# Fitting a helical minibinder to a YiiX/YebB-like hydrolase

This site poses a mixed chemical problem. Tyrosine, proline and leucine side chains offer nonpolar surface, but they lie among lysines, a histidine and exposed loop backbone, so a binder has to accommodate oily, charged and hydrogen-bonding groups together. The target is a YiiX/YebB-like N1pC/P60 family cysteine hydrolase from Apilactobacillus, and the binder has 75 residues.

Target sequence: MRNGDLLFVRSKNSKLEQMIADSTSQKHDYTHVGILIDKHVVNATTKYGCIKESLDEFISEQKAPIDIFRIMNKRIDFDLIRQRAEAMLGLPYNHSFLQANKGLYCSELITEIFKDYHIFQLEPLKFGTGEQVKYWEQYYQKLGLTLPKDELGSSPNSLVDSDKLKFVETIKKAG

Starting binder: LRNDHPAVVESFLFYLGQQEDDMRDLAREGRFTRATYREFRDDLRRYLRKSPPQVAPAIERLLALAAELIRRARQ

Predicted starting complex, target first:
Amino acid sequence: MRNGDLLFVRSKNSKLEQMIADSTSQKHDYTHVGILIDKHVVNATTKYGCIKESLDEFISEQKAPIDIFRIMNKRIDFDLIRQRAEAMLGLPYNHSFLQANKGLYCSELITEIFKDYHIFQLEPLKFGTGEQVKYWEQYYQKLGLTLPKDELGSSPNSLVDSDKLKFVETIKKAG
Amino acid sequence: LRNDHPAVVESFLFYLGQQEDDMRDLAREGRFTRATYREFRDDLRRYLRKSPPQVAPAIERLLALAAELIRRARQ
């Protein structure tokens, strides 16, 4: 693994995580993403906001294998990437998935770190069909919102589909 | 994480509300098992150790709810 590698996980411990996976892709089922910086993972977490934790601690928290992807762009200034990631530490989680709102959701952290590098393209938020849409309507109602229309954003599954990413390896937890 | 900024606390409390809804839905659907109870309990105990003190009462209320739901499921 190298600095700047992206860690994709399939944590499905909650209904939210299941709905993220089910609503955002037919091809992949990732629910969370983090970035490797100096043997630590920076990630926006629903519980603690944007935190930096050791790679070993991050791995120990996962119950499923972790897929590692690398951005294939040699012009990336890692010092800038680290600086941006560190500036985001302590921000709250953005439960609305609306990028105008404060805080960061997991893939929003990644797209903000790499802005202006043209690695990722924001897309209209995906809410699936049928029962998935009903779930998201209730979710947004709890935030005092209606289901968003034409809002651009991302998900772990939209990021992993970037043609600028290459699969590197899978990490399996021992035990 | 020892950040007790009001926005971080509010965000965490929203997450805990989602956990409550998940537990109640599983119970309503007849799917709140002993295994499910242990998963929620262990996660909530971890949150209690790592969270700001302002969130602790909400976590403790959810621990009590999980215990009540598994007790009802055993009846």

All structures and binding effects here are computed, not measured. Each variant is compared with its parent, the best design so far.

## Ser11Lys and Lys50Ile

Ser11, in the binder's first helix, hydrogen-bonds to target His95 and the Tyr93 backbone. Binder loop residue Lys50 rests against target Tyr48 and pairs with Glu57 and Glu61. The variant ranks far worse and has no reliable pose. Lost polar bonds at either position could be responsible.

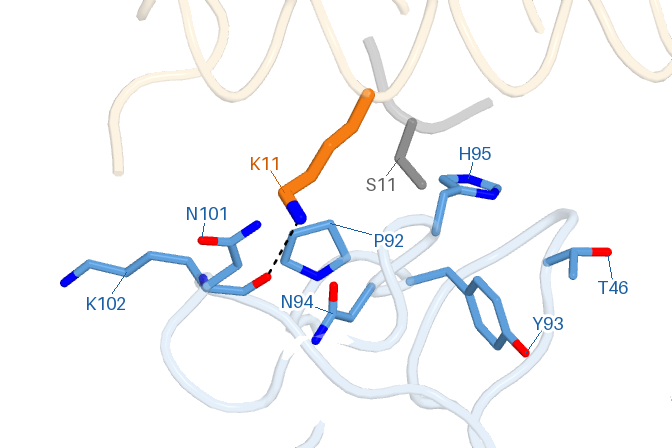
Ser11Lys, with the old side chain gray, the new one orange, and target residues including Pro92, Tyr93 and His95 blue. Here and below, any dashes link polar atoms that lie close in one sampled model; the text counts only contacts that most of the models share.

## Phe14Tyr and Asp21Glu

On the first helix, Phe14 sits among target His95, Tyr139, Lys142 and Leu143, while Asp21 forms a salt bridge with that same lysine. This pair of changes gives a much poorer predicted binder, whose placement is uncertain. An added hydroxyl or a longer acid may be enough to upset the fit.

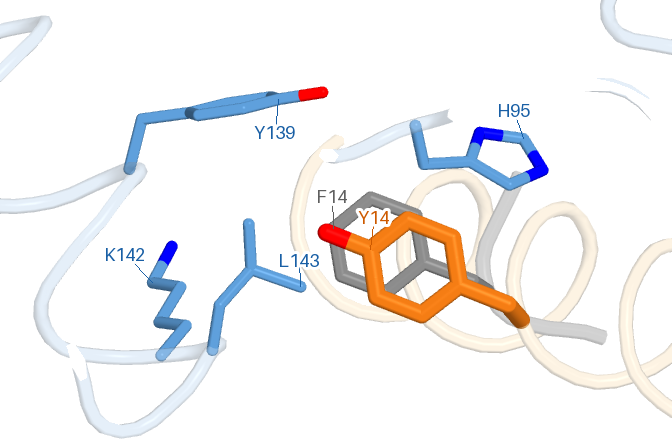
Phe14Tyr among target His95, Tyr139, Lys142 and Leu143.

## Ser11Gln

Glutamine replaces the serine that bonds to target Tyr93 and His95. The variant is expected to be a weaker binder. Its contacts cannot be assigned, but since glutamine can also form hydrogen bonds, the difficulty is probably its length.

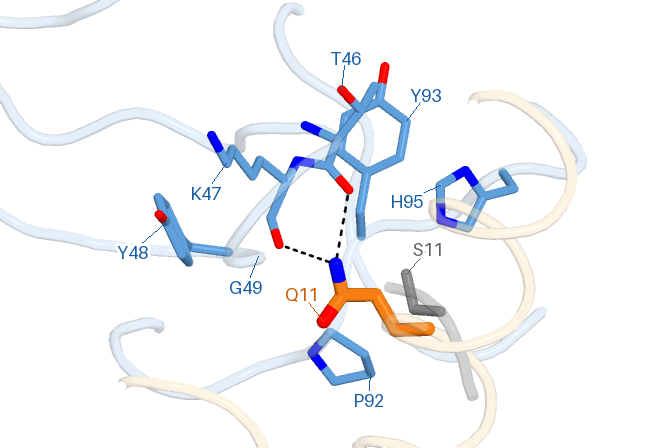
Ser11Gln near target Lys47, Tyr48, Tyr93 and His95.

## Leu1Ala and Ala7Val

Leu1, at the binder's N-terminus, has no consistent partner, and Ala7 in the first helix touches target Pro92. Together the changes rank far worse, leaving no dependable pose. Branched valine might crowd the proline or destabilize the helix, though its effect is not isolated.

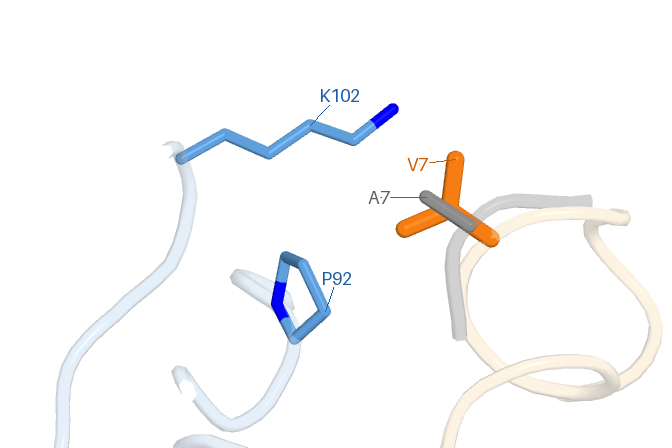
Ala7Val with target Pro92 and Lys102.

## Asn3Leu and Phe14Leu

Binder loop residue Asn3 makes no lasting contact, whereas Phe14 lies against target His95, Tyr139, Lys142 and Leu143. With leucine at both positions, the design is predicted to bind more weakly. The interface is unresolved; leucine may be an incomplete substitute for the broad, flat ring.

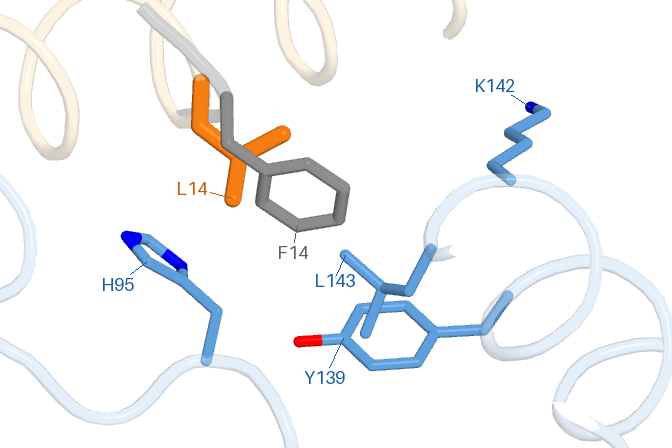
Phe14Leu beside target His95, Tyr139, Lys142 and Leu143.

## Ser11Tyr and Asp21Thr

These changes replace the serine bonded to target Tyr93 and His95 and the acid paired with target Lys142. The result is a far poorer predicted binder with no settled placement. Tyrosine may be too bulky, and neutral threonine cannot form a salt bridge, so either could contribute.

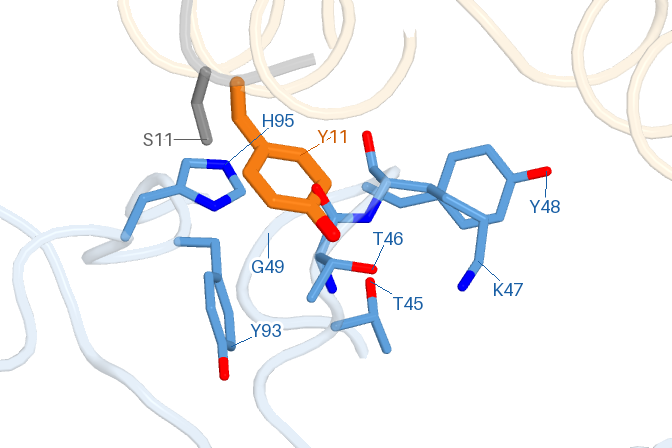
Ser11Tyr laid onto the parent's pose, near target Thr46, Lys47, Tyr48, Tyr93 and His95.

## Tyr15Phe and Asp22Trp

In the first helix, Tyr15 leans on target Thr46 and Lys47, and Asp22 hydrogen-bonds to the backbone of target Lys15. The variant ranks about the same and is not carried forward.

Phe15 keeps the same partners, suggesting that the ring matters more than the hydroxyl. Trp22 spreads over target Asn13, Ser14, Lys15 and Gln18, and binder Gln19 meets target Ser14. This added packing may offset the loss of hydrogen bonds from Asp22 and from binder Ser11 to target Tyr93.

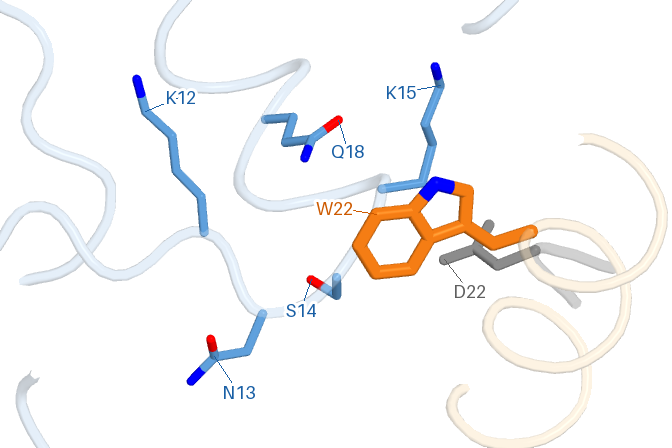
Asp22Trp with target Lys12, Asn13, Ser14, Lys15 and Gln18.

## Leu1Phe and Phe14Asn

Leu1 has no regular contact, while Phe14 occupies the patch formed by target His95, Tyr139, Lys142 and Leu143. This variant is predicted to bind much more weakly, and no trustworthy pose emerges. A small polar amide probably covers that patch poorly, although the terminal change may also matter.

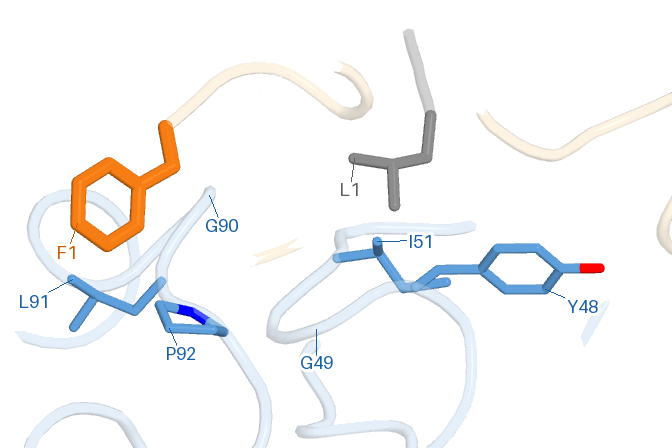
Leu1Phe laid onto the parent's pose, near target Tyr48, Gly90, Leu91 and Pro92.

## Asp21Asn

The acid that pairs with target Lys142 becomes an amide of nearly the same size. The design ranks far worse and cannot be placed with confidence. Because the shape changes so little, the negative charge is probably what this position needs.

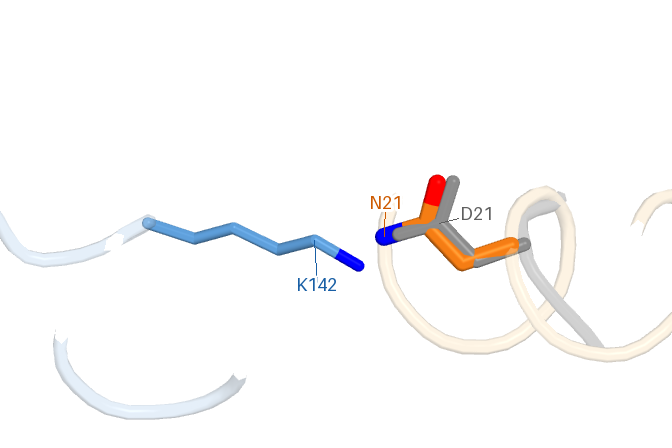
Asp21Asn beside target Lys142.

## Phe14Tyr

The only change is a hydroxyl on the ring that meets target His95, Tyr139, Lys142 and Leu143. The variant is expected to be a far weaker binder, so this change is costly even without Asp21Glu. Its contacts are uncertain, but the patch may lack room or a bonding partner for the hydroxyl.

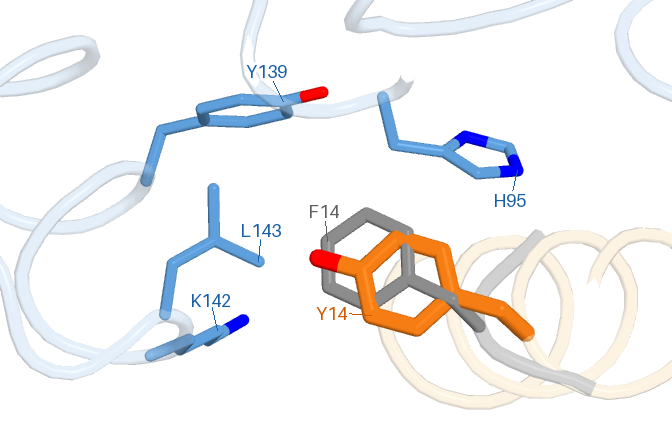
Phe14Tyr with target His95, Tyr139, Lys142 and Leu143.

## Val8Ile and Ser51Ala

Val8, in the first helix, touches target Pro92, and binder loop residue Ser51 has no stable partner. The variant ranks better and becomes the parent, carrying both changes forward.

Ile8 still meets the proline, and Ala51 makes no regular contact. In the binder's second helix, Asp43 gains a salt bridge to target Lys47, while binder Tyr47 bonds to that lysine's backbone and touches target Tyr48. Binder Phe12 leaves target Lys47, and binder Lys50 loses its salt bridges. The helices may be seating more favorably, but neither change can be credited alone.

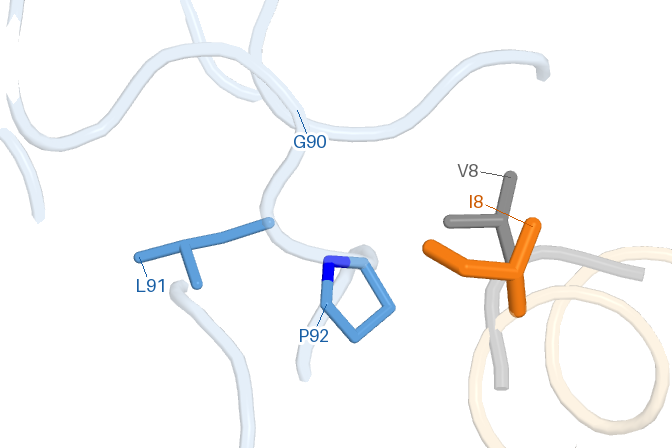
Val8Ile near target Gly90, Leu91 and Pro92.

## Ser11Gln in the Ile8, Ala51 parent

In this parent, Ser11 bonds to target His95 through both side chain and backbone. Glutamine here gives a much poorer predicted binder. It bonds instead to the target Lys47 backbone and rests on Tyr48, while binder Phe14 loses touch with target Lys142. The new contacts apparently cannot replace those with the histidine.

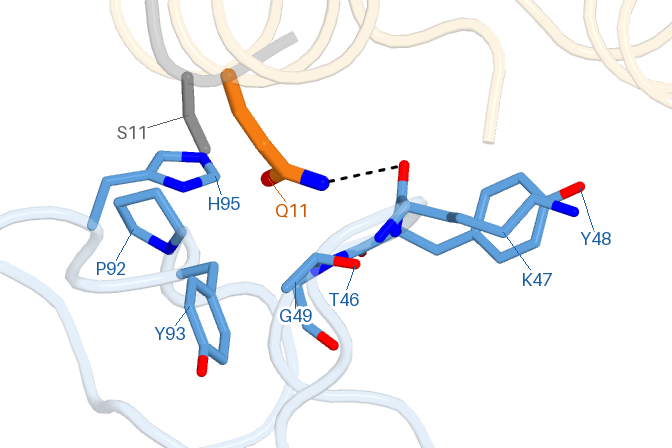
Ser11Gln among target Thr46, Lys47, Tyr48, Tyr93 and His95.

## Leu1Met

Leu1 lies against target Leu91 in the current parent. With methionine, the design ranks worse. Met1 finds no steady partner, and the recently gained contacts of binder Asp43 and Tyr47 disappear. Binder Ala7, Phe12 and Asp22 pick up packing with target Pro92, Lys47 and Lys15, respectively. Leucine may help hold the binder in a position that engages its second helix.

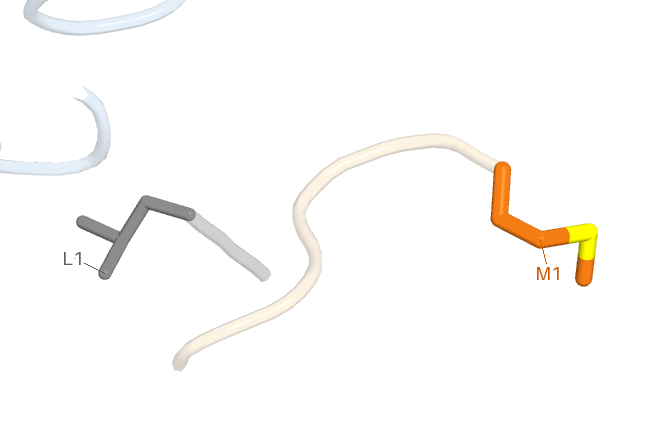
Leu1Met, with the parent laid onto the new pose and no target residue close enough to draw.

## Ile8Tyr and Tyr15Trp

Two first-helix residues grow: Ile8, which contacts target Pro92, and Tyr15, which contacts target Thr46 and Lys47. The variant is predicted to bind far more weakly and lacks a well-defined pose. One or both side chains may be too large to lie against these loops.

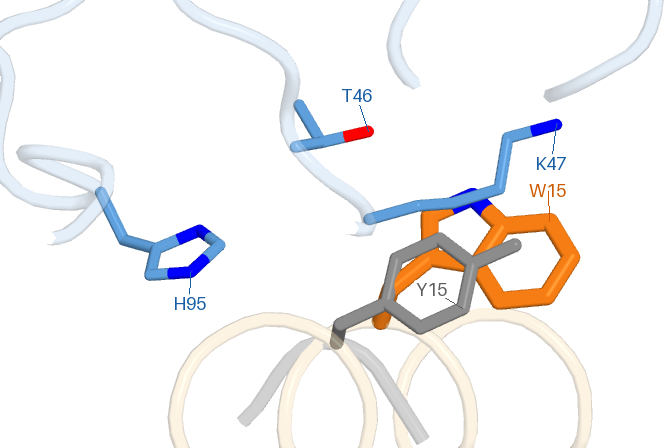
Tyr15Trp beside target Thr46, Lys47 and His95.

## Phe12Arg

Phe12, in the first helix, rests on target Tyr48. With arginine, the design is expected to be a much stronger binder, and it becomes the parent.

Arg12 only grazes target Lys47 and Tyr48, and binder Lys50 also loses its contact with Tyr48, so the contacts do not explain the gain. One possibility is that a water-compatible, helix-favoring residue suits this edge of the interface better than a hydrophobic ring.

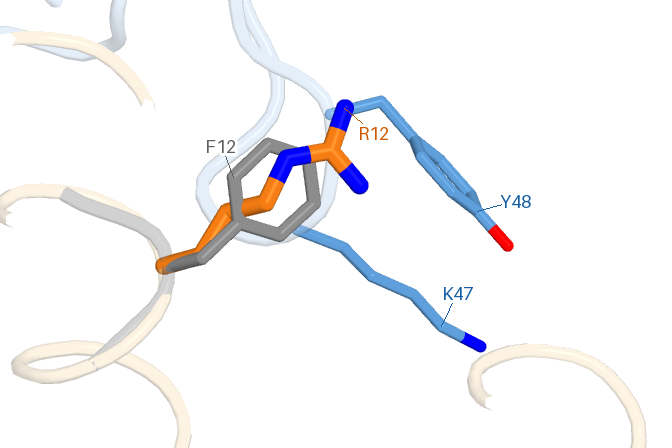
Phe12Arg with target Lys47 and Tyr48.

## Ser11Ile and Asp22Gln

Ser11 hydrogen-bonds to target His95, and Asp22 to the target Lys15 backbone. Replacing both ranks far worse. The binder shifts: Ile11 meets target Pro92, Gln22 merely brushes target Asn13 and Ser14, and binder Phe14 and Gln18 separate from target Lys142 and Tyr139, respectively. The lost hydrogen bonds probably help keep the parent's helix aligned.

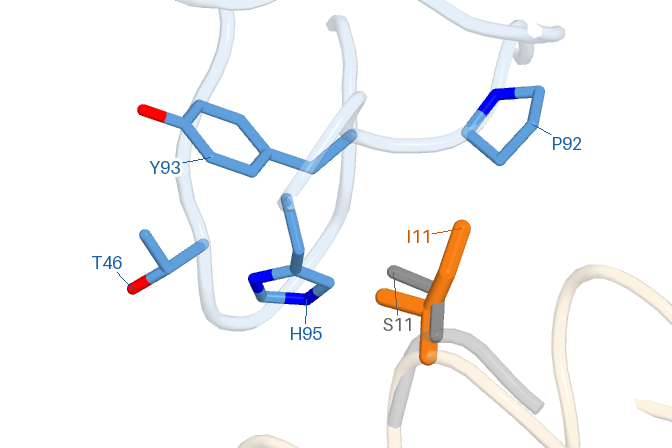
Ser11Ile near target Thr46, Pro92, Tyr93 and His95.

## Glu39Ala

Glu39, in the second helix, forms a salt bridge with target Lys63. Predicted binding is essentially unchanged, and the parent is kept. Ala39 has no consistent contact, which suggests that the bridge adds little, perhaps because water competes for both charges.

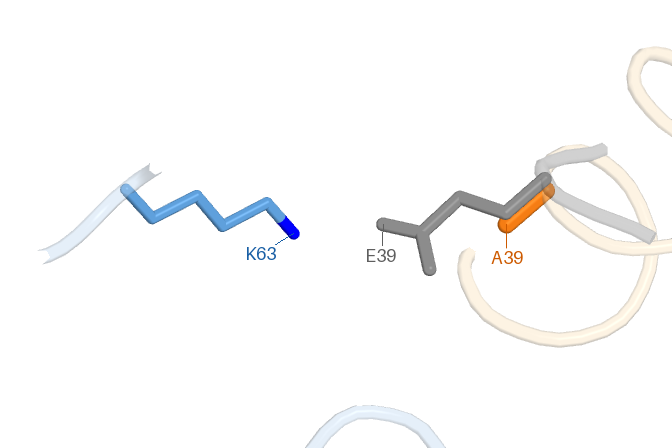
Glu39Ala with target Lys63.

## The design with Val8Ile, Phe12Arg and Ser51Ala

The best design carries these three changes. It ranks far better than the start, and its interface is predicted with confidence.

Final binder: LRNDHPAIVESRLFYLGQQEDDMRDLAREGRFTRATYREFRDDLRRYLRKAPPQVAPAIERLLALAAELIRRARQ

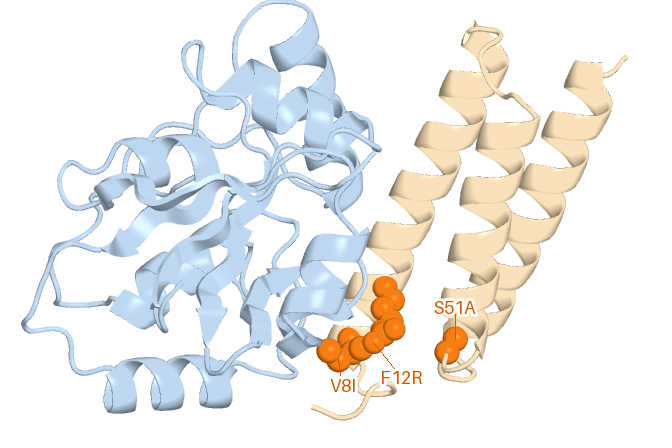
The final complex, with the target pale blue, the binder pale orange, and the side chains from Val8Ile, Phe12Arg and Ser51Ala as orange spheres.

## What this target wants from a binder

The predictions favor an interface carried mainly by the first helix. They call for a small hydrogen-bonding serine at binder position 11 against target His95, phenylalanine at 14 in the patch around target Tyr139 and Leu143, and negatively charged aspartate at 21 opposite target Lys142.

Around this core, they favor a medium aliphatic residue at position 8 on target Pro92, a single aromatic ring at 15, and leucine over methionine at 1. Arginine is strongly preferred to phenylalanine at 12, despite making little contact. On the second helix, binder Tyr47 engages target Lys47 and Tyr48, though its role is untested, while the acid at 39 appears dispensable. Position 22 tolerates tryptophan, at least alongside Tyr15Phe.

The predictions argue against enlarging Ser11, adding a hydroxyl to Phe14 or neutralizing Asp21. Smaller residues at 14 and extra bulk from Ala7Val, Ile8Tyr or Tyr15Trp also look unfavorable, although that evidence comes only from paired changes.